# Fitting a minibinder to the polar and nonpolar surfaces of YqeC

This site asks a binder to cover small nonpolar patches that lie among lysines, arginines, histidines and glutamates, with exposed backbone in the loops nearby. Burying a polar group costs it its water, so shape and hydrogen bonding have to be solved together. The target is the selenium-dependent hydroxylase accessory protein YqeC from Eubacteriales, possibly one domain of it. All structures and changes in binding here are predictions, not measurements.

Target sequence: MDWVRTLQIRPGVTAVIGGGGKTSLLWTLGEELAKKGRKVLLCTTTKIFPFDGLPCVTETGTDALLAARARRNLVCAGTLLDSGKLTAPAAPMAQLQTLFDYVLVEADGSAHLPLKAHAPHEPMIPMEAVQTICVVGASGFGKPIREAAHRPELYARLAGASETDPVTPERAAVVLTAEKLHTRVLVNQAELAVSEAKKLVGLLDCPAVAGSLKLGKIF

Starting minibinder, 69 residues: MDDDDDDDDDDDEEEWRRIPRRALGNPEALEEFMRKQGYRIPRRNPARRVRAFILRARVWLELADERER

Co-folded model of the target and the binder:
């Protein structure tokens, strides 16, 4: 599967928002680009756990980043927190984008839920981002909004629904359209609800695909 | 639970709950508040993005008011 081509990932800064597989998308795209010989940085503007088996640069300044880049095509950077999570790198995005062919940024949190609405302080998309991919987890279709969506009160209000109403493709499309945060949508986990995932893709007025990062396929 | 996403809907929420309600009726004041909180206005379609932000901010404040009752 060629996710970089499928999602038309351009050089520069790509932000990833939403739920249902953002970290997996960063890893998948990063590995594909690195195998093609590109220099790639993975980072966050919020908080993520470090990727297993990928050294993370936590030092301030660029010397450690350049050393890591010289040893590997795929690099992680961030500021290490007491919890063991990483937050944003100390270096500004304007600098980071000059050091790597691609910078892939997880730009919000989703409380491990497949869908979300965004509070006013989020997402934290860098101004340098040339595209923003919103991930929607198909595992949420059919479940009550309160069980499937992060910030369920906000999600329900934006959808014109109640927290006890099910997530549907129509409601997800209304929320995505109202927020206007993305340039492209991936409906991930589509193997769990193929008909609903395809219906959501058809309701969106932006480029969108229904797929499975886990299975490596498009539906 | 899938380990695909990390989440942090943290301490920043308290600061954003303090949006001056007067600012919702004054787009310049709202944009200034947003910039002070670190929000970045995208270069493409800035008017559409500001209107979408205003919608989310209004709903957010309405929900906060409902919780205080």
């Amino acid at each position: 599967m060629d996710w970089v081509r499928t999602l038309q990932i351009r050089p520069g800064v790509t932000a990833v928002i939403g739920g249902g597989g953002k970290t997996s998308l960063l890893w998948t795209l990063g590995e594909e680009l690195a195998k093609k010989g590109r220099k790639v940085l993975l980072c966050t503007t919020t908080k993520i756990f470090p990727f297993d088996g990928l050294p993370c640069v936590t030092e301030t300044g660029t010397d450690a980043l350049l050393a890591a880049r010289a040893r590997r095509n795929l690099v992680c950077a961030g500021t290490l927190l007491d919890s063991g999570k990483l937050t944003a790198p100390a270096a500004p995005m304007a600098q980071l984008q000059t050091l790597f062919d691609y910078v892939l940024v997880e730009a919000d949190g989703s409380a491990h839920l497949p869908l979300k609405a965004h509070a006013p302080h989020e997402p934290m998309i860098p101004m340098e981002a040339v595209q923003t991919i919103c991930v929607v987890g198909a595992s949420g279709f059919g479940k009550p909004i309160r069980e499937a969506a992060h910030r369920p009160e906000l999600y329900a209000r934006l959808a014109g629904a109640s927290e006890t109403d099910p997530v549907t493709p129509e409601r997800a499309a209304v929320v995505l359209t109202a927020e206007k945060l993305h340039t492209r949508v991936l409906v991930n986990q589509a193997e769990l609800a193929v008909s609903e995932a395809k219906k959501l893709v058809g309701l969106l007025d932006c480029p969108a695909v229904a797929g499975s990062l886990k299975l490596g396929k498009i539906f | 639970m899938d380990d695909d996403d990390d989440d942090d809907d943290d301490d920043d929420e308290e600061e954003w709950r303090r949006i001056p309600r007067r600012a919702l009726g004054n787009p310049e004041a709202l944009e200034e508040f947003m910039r002070k909180q670190g929000y970045r206005i995208p270069r493409r379609n800035p008017a559409r993005r500001v209107r979408a932000f205003i919608l989310r901010a209004r709903v957010w404040l309405e929900l906060a008011d409902e919780r205080e009752r």

The binder has an aspartate-rich N-terminal tail followed by three helices. Each variant is built on, and compared with, the best design so far, called the working design. Target residues are labelled as such, and all others belong to the binder.

## Helix 3 and its neighbours

The model says D10→E + F53→V + E66→N weakens the interface. The variant cannot be placed reliably, so only the old contacts offer clues. D10 pairs with target K47, F53 rests on target P120, and E66 pairs with target R157. Valine offers less surface than phenylalanine and asparagine has no charge, so either could contribute.

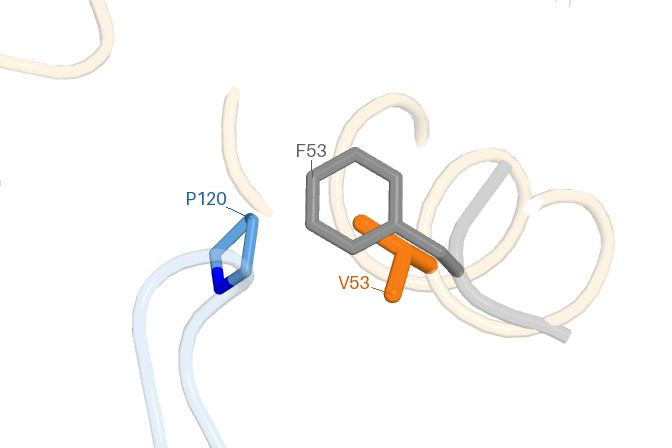
F53→V beside target P120, with the old side chain gray, the new one orange and the target blue. Throughout, dashed lines are the polar contacts of just the one model drawn; the text counts only contacts that most of the models share.

The binder bearing E13→W + R49→Q + A52→I is predicted to engage the target less tightly than the working design. W13 gives up a salt bridge to target R151, and Q49 loses the arginine's hydrogen bonds to the backbone of target K180 and L181. I52 still meets target K180, but L55 leaves target L158. New polar contacts from D12, W16 and Y39 apparently do not compensate.

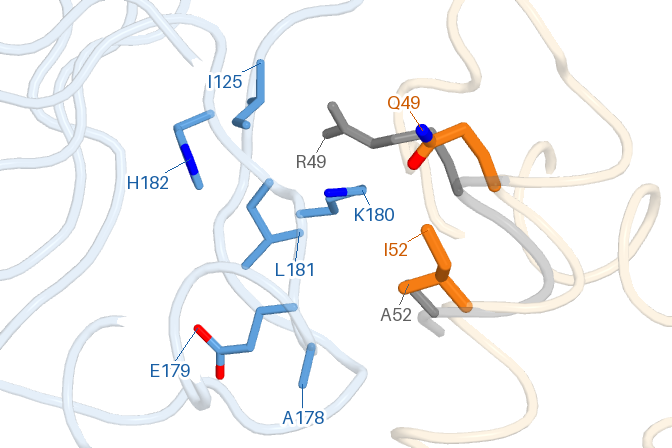
A52→I and R49→Q near target E179, K180 and L181.

For D4→E + D6→E + R56→D, the predicted annotation is strongly affinity-reducing. No dependable complex emerges. D4 only grazes the target and D6 lies against target I48 and F49, and both keep their charge. R56→D is the likeliest cause: arginine hydrogen-bonds to the backbone of target H118, A119 and E122, whereas aspartate is short, cannot donate those bonds and brings negative charge toward target E179.

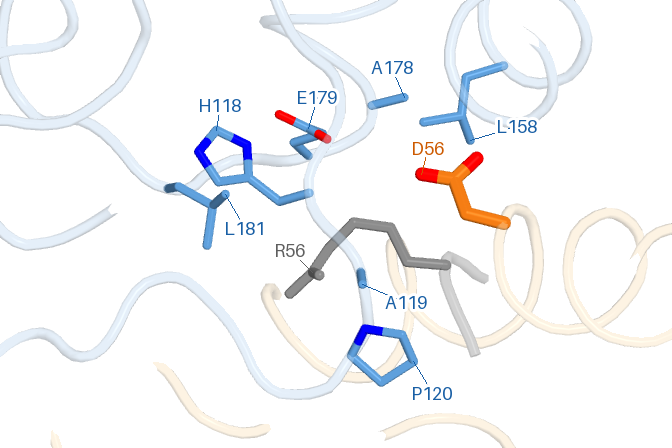
R56→D near target H118, A119 and E179, with the variant laid onto the earlier pose.

## The acidic tail and the edges of the site

D7→N + E13→Q + W16→F has essentially no predicted effect on binding. The binder repositions, and residue 7 moves from target G109 and A111 to hydrogen bonds with target T23 and F49. Q13 loses the salt bridge to target R151, while F16 only brushes target P120 and H121, which tryptophan covers. Gains and losses may cancel.

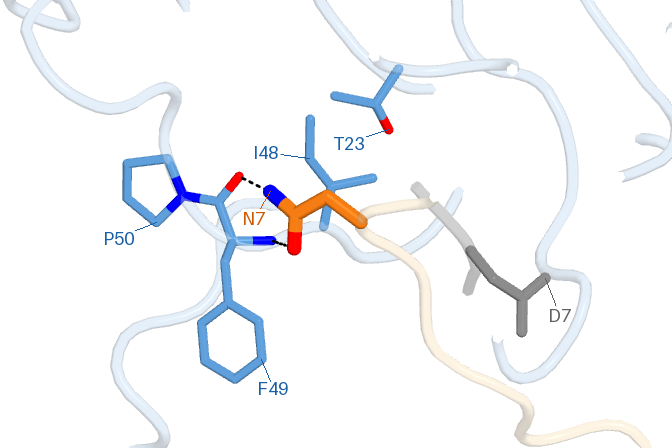
D7→N near target T23, I48 and F49, with the old binder laid onto the new pose.

According to the model, M1→L + D6→A + R49→K leaves the interface about as strong. L1 finds target W27 and F51, a suitable surface for leucine, and its backbone bonds to target S24. A6 loses the firm contact with target I48 and F49, and K49 drops the arginine's backbone hydrogen bonds, which suggests that those bonds are dispensable.

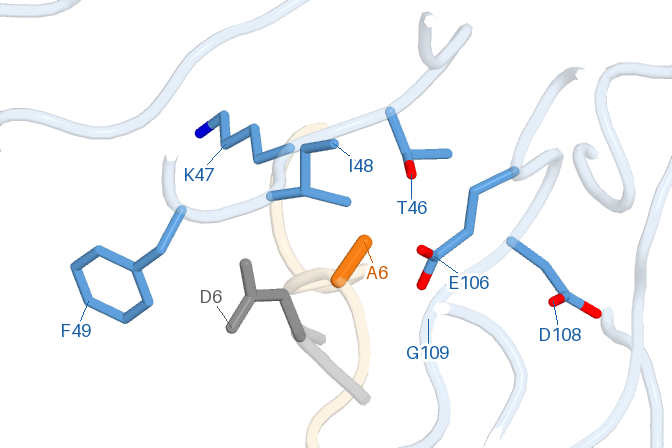
D6→A among target K47, I48, F49 and E106.

With D8→N + A52→L + R67→L, the binder is expected to hold the target far less tightly, and its placement becomes uncertain. The substitutions remove a negative charge beside target K47, add bulk against target K180 and eliminate a salt bridge to target E153. Crowding at position 52 would fit the earlier isoleucine variant too, but neither variant isolates it.

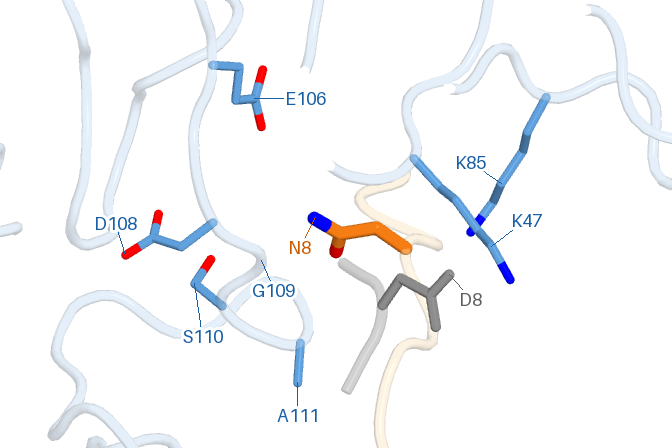
D8→N near target K47, K85 and E106, with the variant laid onto the earlier pose.

D2→Y + R49→N + E66→D is annotated as affinity-neutral in the prediction. Y2 goes from a marginal contact with target H112 to lying against target W27 and F51, with hydrogen bonds to target S24 and D52. N49 hardly reaches target K180, while the shorter D66 keeps the salt bridge to target R157. Again, an aromatic contact for the tail comes without a net gain.

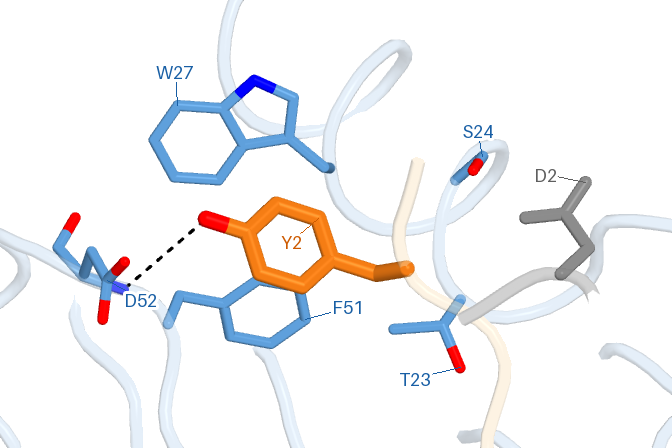
D2→Y near target S24, W27, F51 and D52, with the old binder laid onto the new pose.

For D4→S + D9→N + D12→E + R49→Q, the computed effect is negligible. In a shifted pose, S4 remains peripheral and N9 loses a hydrogen bond to target H150. The longer E12 adds a hydrogen bond to target H121 and a salt bridge to target R151, and Q49 bonds to the backbone of target K180. One set of polar contacts seems to replace another. The starting design is still the working design.

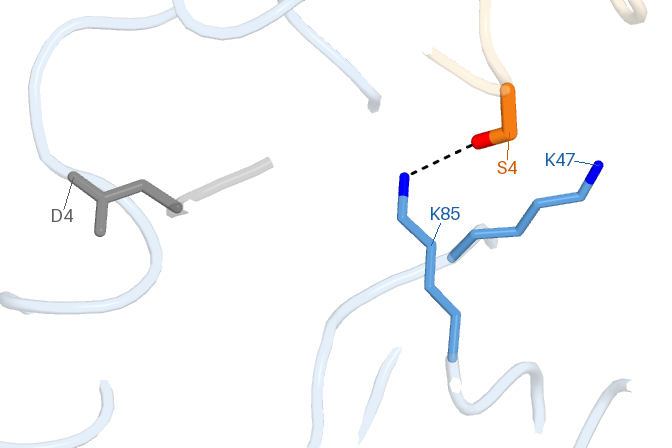
D4→S near target K47 and K85, with the old binder laid onto the new pose.

## Around the target's proline loop

The model says D3→T + P20→I + L55→V + V59→I greatly strengthens the interface. P20 has no lasting contact, but I20 settles against target P120 as I19 leaves it. Replacing proline also restores a backbone NH, which may suit helix 1. I59 covers target L154 and R157 with a larger side chain than valine, V55 loses target L158, and T3 only skims target H112. The two isoleucines are plausible contributors, though untested separately. This becomes the working design.

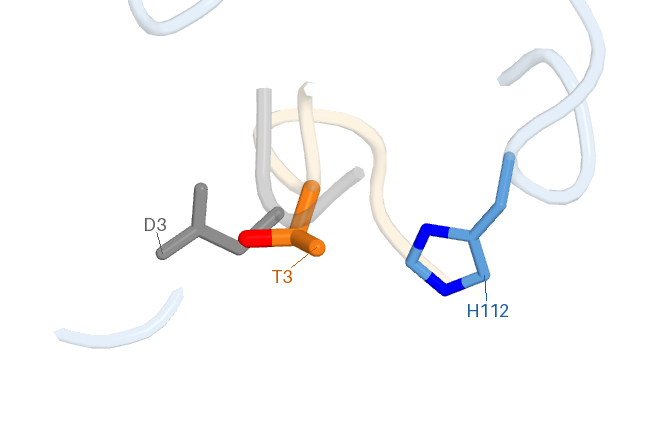
D3→T beside target H112.

The binder bearing Y39→I + R40→K + V55→L is predicted to engage the target more tightly. I39 exchanges tyrosine's hydrogen bonds to the backbone of target P120 and E122 for nonpolar contact with target L181. Residue 40 moves from resting on target M127 to bonding with the backbone of target A129. Nearby, Q37 pairs backbone to backbone with target I125, and F33 reaches target H121. The restored L55 makes no persistent contact, so a better-seated loop is the likelier explanation. All three substitutions carry forward.

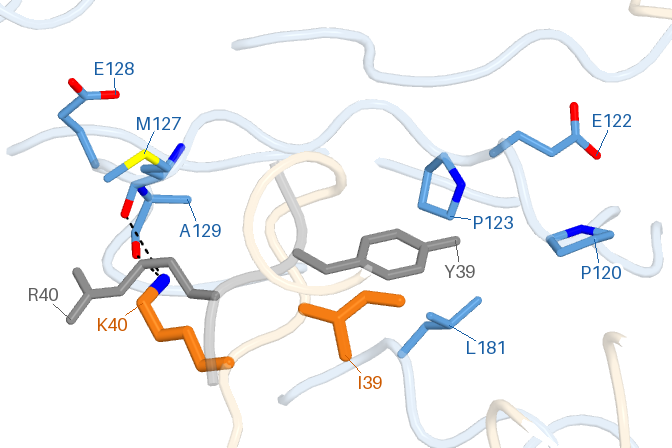
Y39→I and R40→K near target P120, M127, A129 and L181.

For T3→E + R35→I + G38→I, the predicted annotation is affinity-reducing. The old residues touch the target lightly at most, and the new ones make no stable contact. The binder moves, however: F33 and Q37 leave target H121, and Q37 loses its bond to the backbone of target P123, although E66 regains target R157. Glycine allows backbone angles that isoleucine resists, so G38→I may distort the loop.

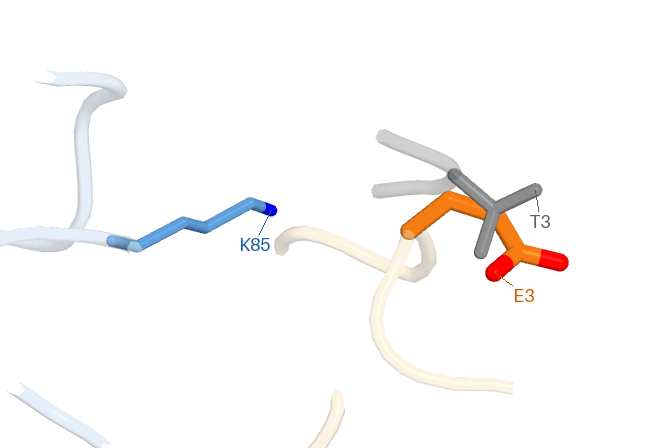
T3→E near target K85, with the old binder laid onto the new pose.

D4→M + I20→W + E62→D is computed to be highly unfavorable. D4 by now bonds to the backbone of target A111 and touches target H112, and methionine does neither. The shorter D62 loses the salt bridge to target R157. W20 still meets target P120, but F33 loses target P120 and H121, perhaps displaced by the large ring.

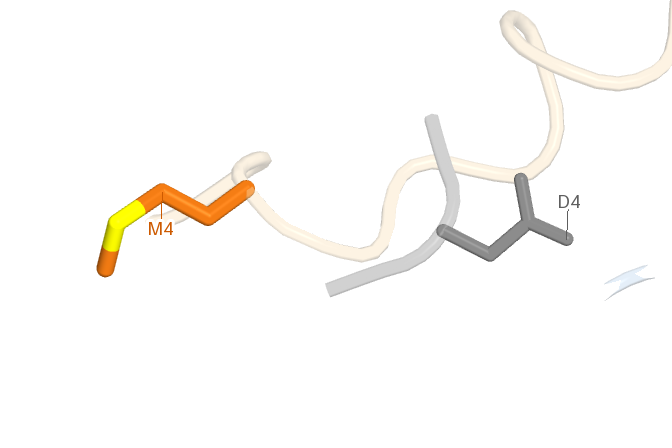
D4→M, with the old binder laid onto the new pose and no target residue close enough to draw.

According to the model, R35→N + R49→D + W60→G + L63→G weakens the interface severely. No credible arrangement is found. R35 is peripheral, and R49 donates a hydrogen bond to the backbone of target K180, which aspartate cannot. The glycines probably matter more: they strip away W60's cover of target A119, P120 and H121 and L63's contact with target E153 and L154, and glycine tends to destabilize helices.

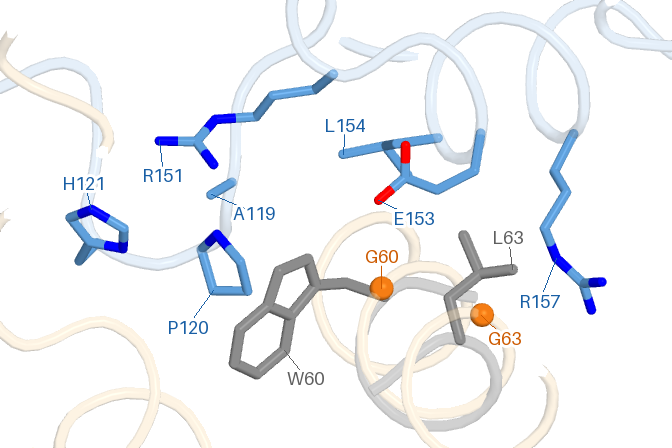
W60→G and L63→G facing target P120, H121, E153 and L154.

## Helix 2 and the flanking contacts

With F33→R + R49→K + L63→I, the binder is expected to grip the target more tightly. I63 keeps target E153 and L154 and adds target R157, while K49 trades a hydrogen bond for side-chain contact with target K180. R33 gives up phenylalanine's contacts with target P120 and H121, yet Q37 gains target M124, K40 gains target M127, and L55 returns to target L158. The benefit may come from a closer overall fit. This is the new working design.

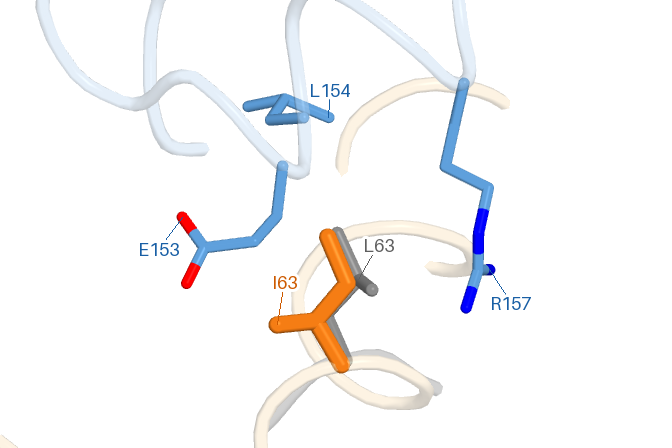
L63→I against target E153, L154 and R157.

D8→M + D9→T + R33→Q is annotated as affinity-neutral in the prediction. M8 reaches target H121 where aspartate has no regular partner, T9 forfeits a salt bridge to target R151, and Q33 loses a faint contact with target M124. The tail seems to trade a charged contact for a nonpolar one at little cost.

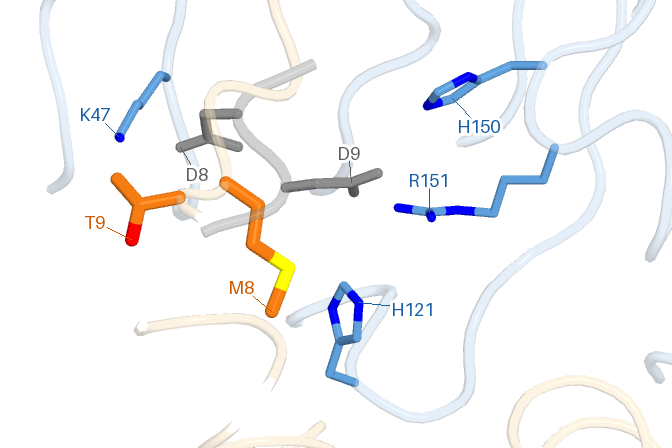
D8→M and D9→T near target H121, H150 and R151.

M1→L + D6→A + D8→M has no appreciable computed effect. L1 turns a glancing contact with target S24 into backbone hydrogen bonds and touches target F51. A6 removes a negative charge near target E106 and meets target K47, and the previously unengaged position 8 again finds target H121. These contacts look helpful and do not explain the unchanged outcome.

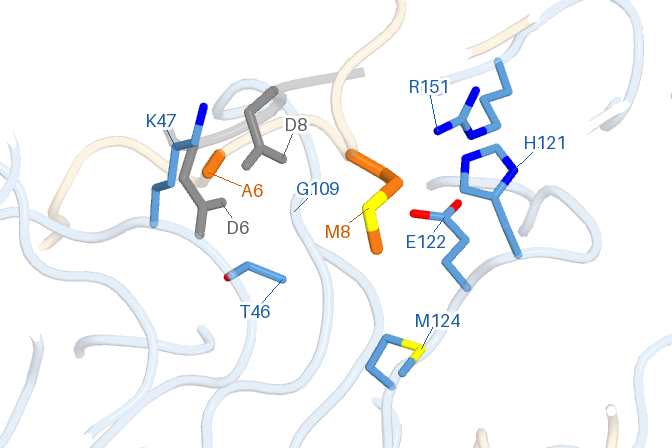
D6→A and D8→M near target K47 and H121.

The model says Q37→H + K40→N + A52→E + L55→A greatly weakens the interface. The binder shifts, and H37 loses glutamine's hydrogen bonds to target P120, P123 and I125. G38 and I39 also let go of target I125 and L181, respectively. N40 bonds to the backbone of target I125 in place of target M127 and A129. E52 scarcely meets target K180 despite its opposite charge, and A55 loses target L158. The damage appears spread over both the loop and helix 3.

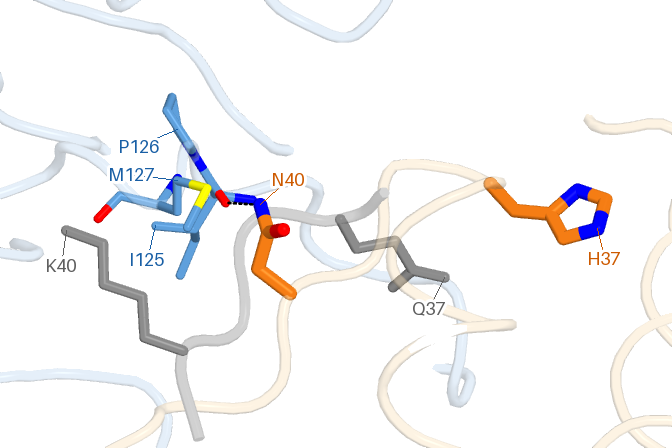
Q37→H and K40→N near target I125, P126 and M127, with the old binder laid onto the new pose.

The binder bearing D6→A + D9→T + R51→E + E68→D is predicted to engage the target about as tightly as the working design. A6 removes the like-charge pairing with target E106, and T9 loses the salt bridge to target R151, effects that may offset each other. Positions 51 and 68 have no sustained contact before or after.

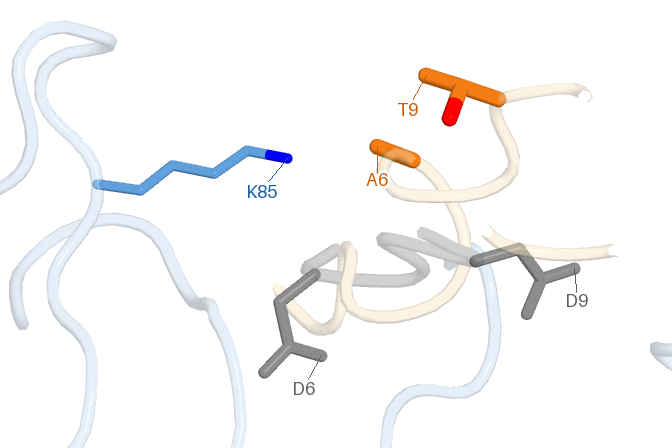
D6→A and D9→T, with target K85 drawn and the old binder laid onto the new pose.

## The interface as a whole

The best design is the one reached with F33→R + R49→K + L63→I. Relative to the start, it carries D3→T + P20→I + F33→R + Y39→I + R40→K + R49→K + V59→I + L63→I. Its interface is modelled with confidence, and its predicted binding is far better.

Final sequence: MDTDDDDDDDDDEEEWRRIIRRALGNPEALEERMRKQGIKIPRRNPARKVRAFILRARIWLEIADERER

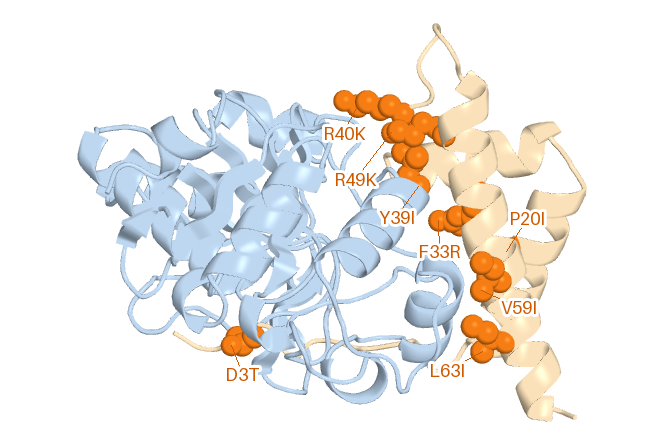
The final complex, with the target pale blue, the binder pale orange and side chains that differ from the start as orange spheres.

Because substitutions come in groups, preferences at single positions are inferences. The predictions favor nonpolar cover around target P120 and H121, from I20, F53, W60 and W16. They also favor medium aliphatic side chains, L55, I59 and I63, along target L154, R157 and L158, with the acidic E62 and E66 pairing with target R157.

Exposed target backbone appears to need well-placed donors: R56 for target H118, A119 and E122, Q37 for target P120 and P123, and K40 for target M127 and A129. Between the last two, G38 pairs with the backbone of target I125 and the nonpolar I39 meets target L181. Position 49 and much of the tail tolerate variety, although extra tail contacts bring no clear predicted gain.

The predictions argue against reversing the charge at 56, putting glycine at 60 and 63, or disturbing the segment from 37 to 40. More tentatively, they disfavor enlarging A52, placing tryptophan at 20 and shortening E62.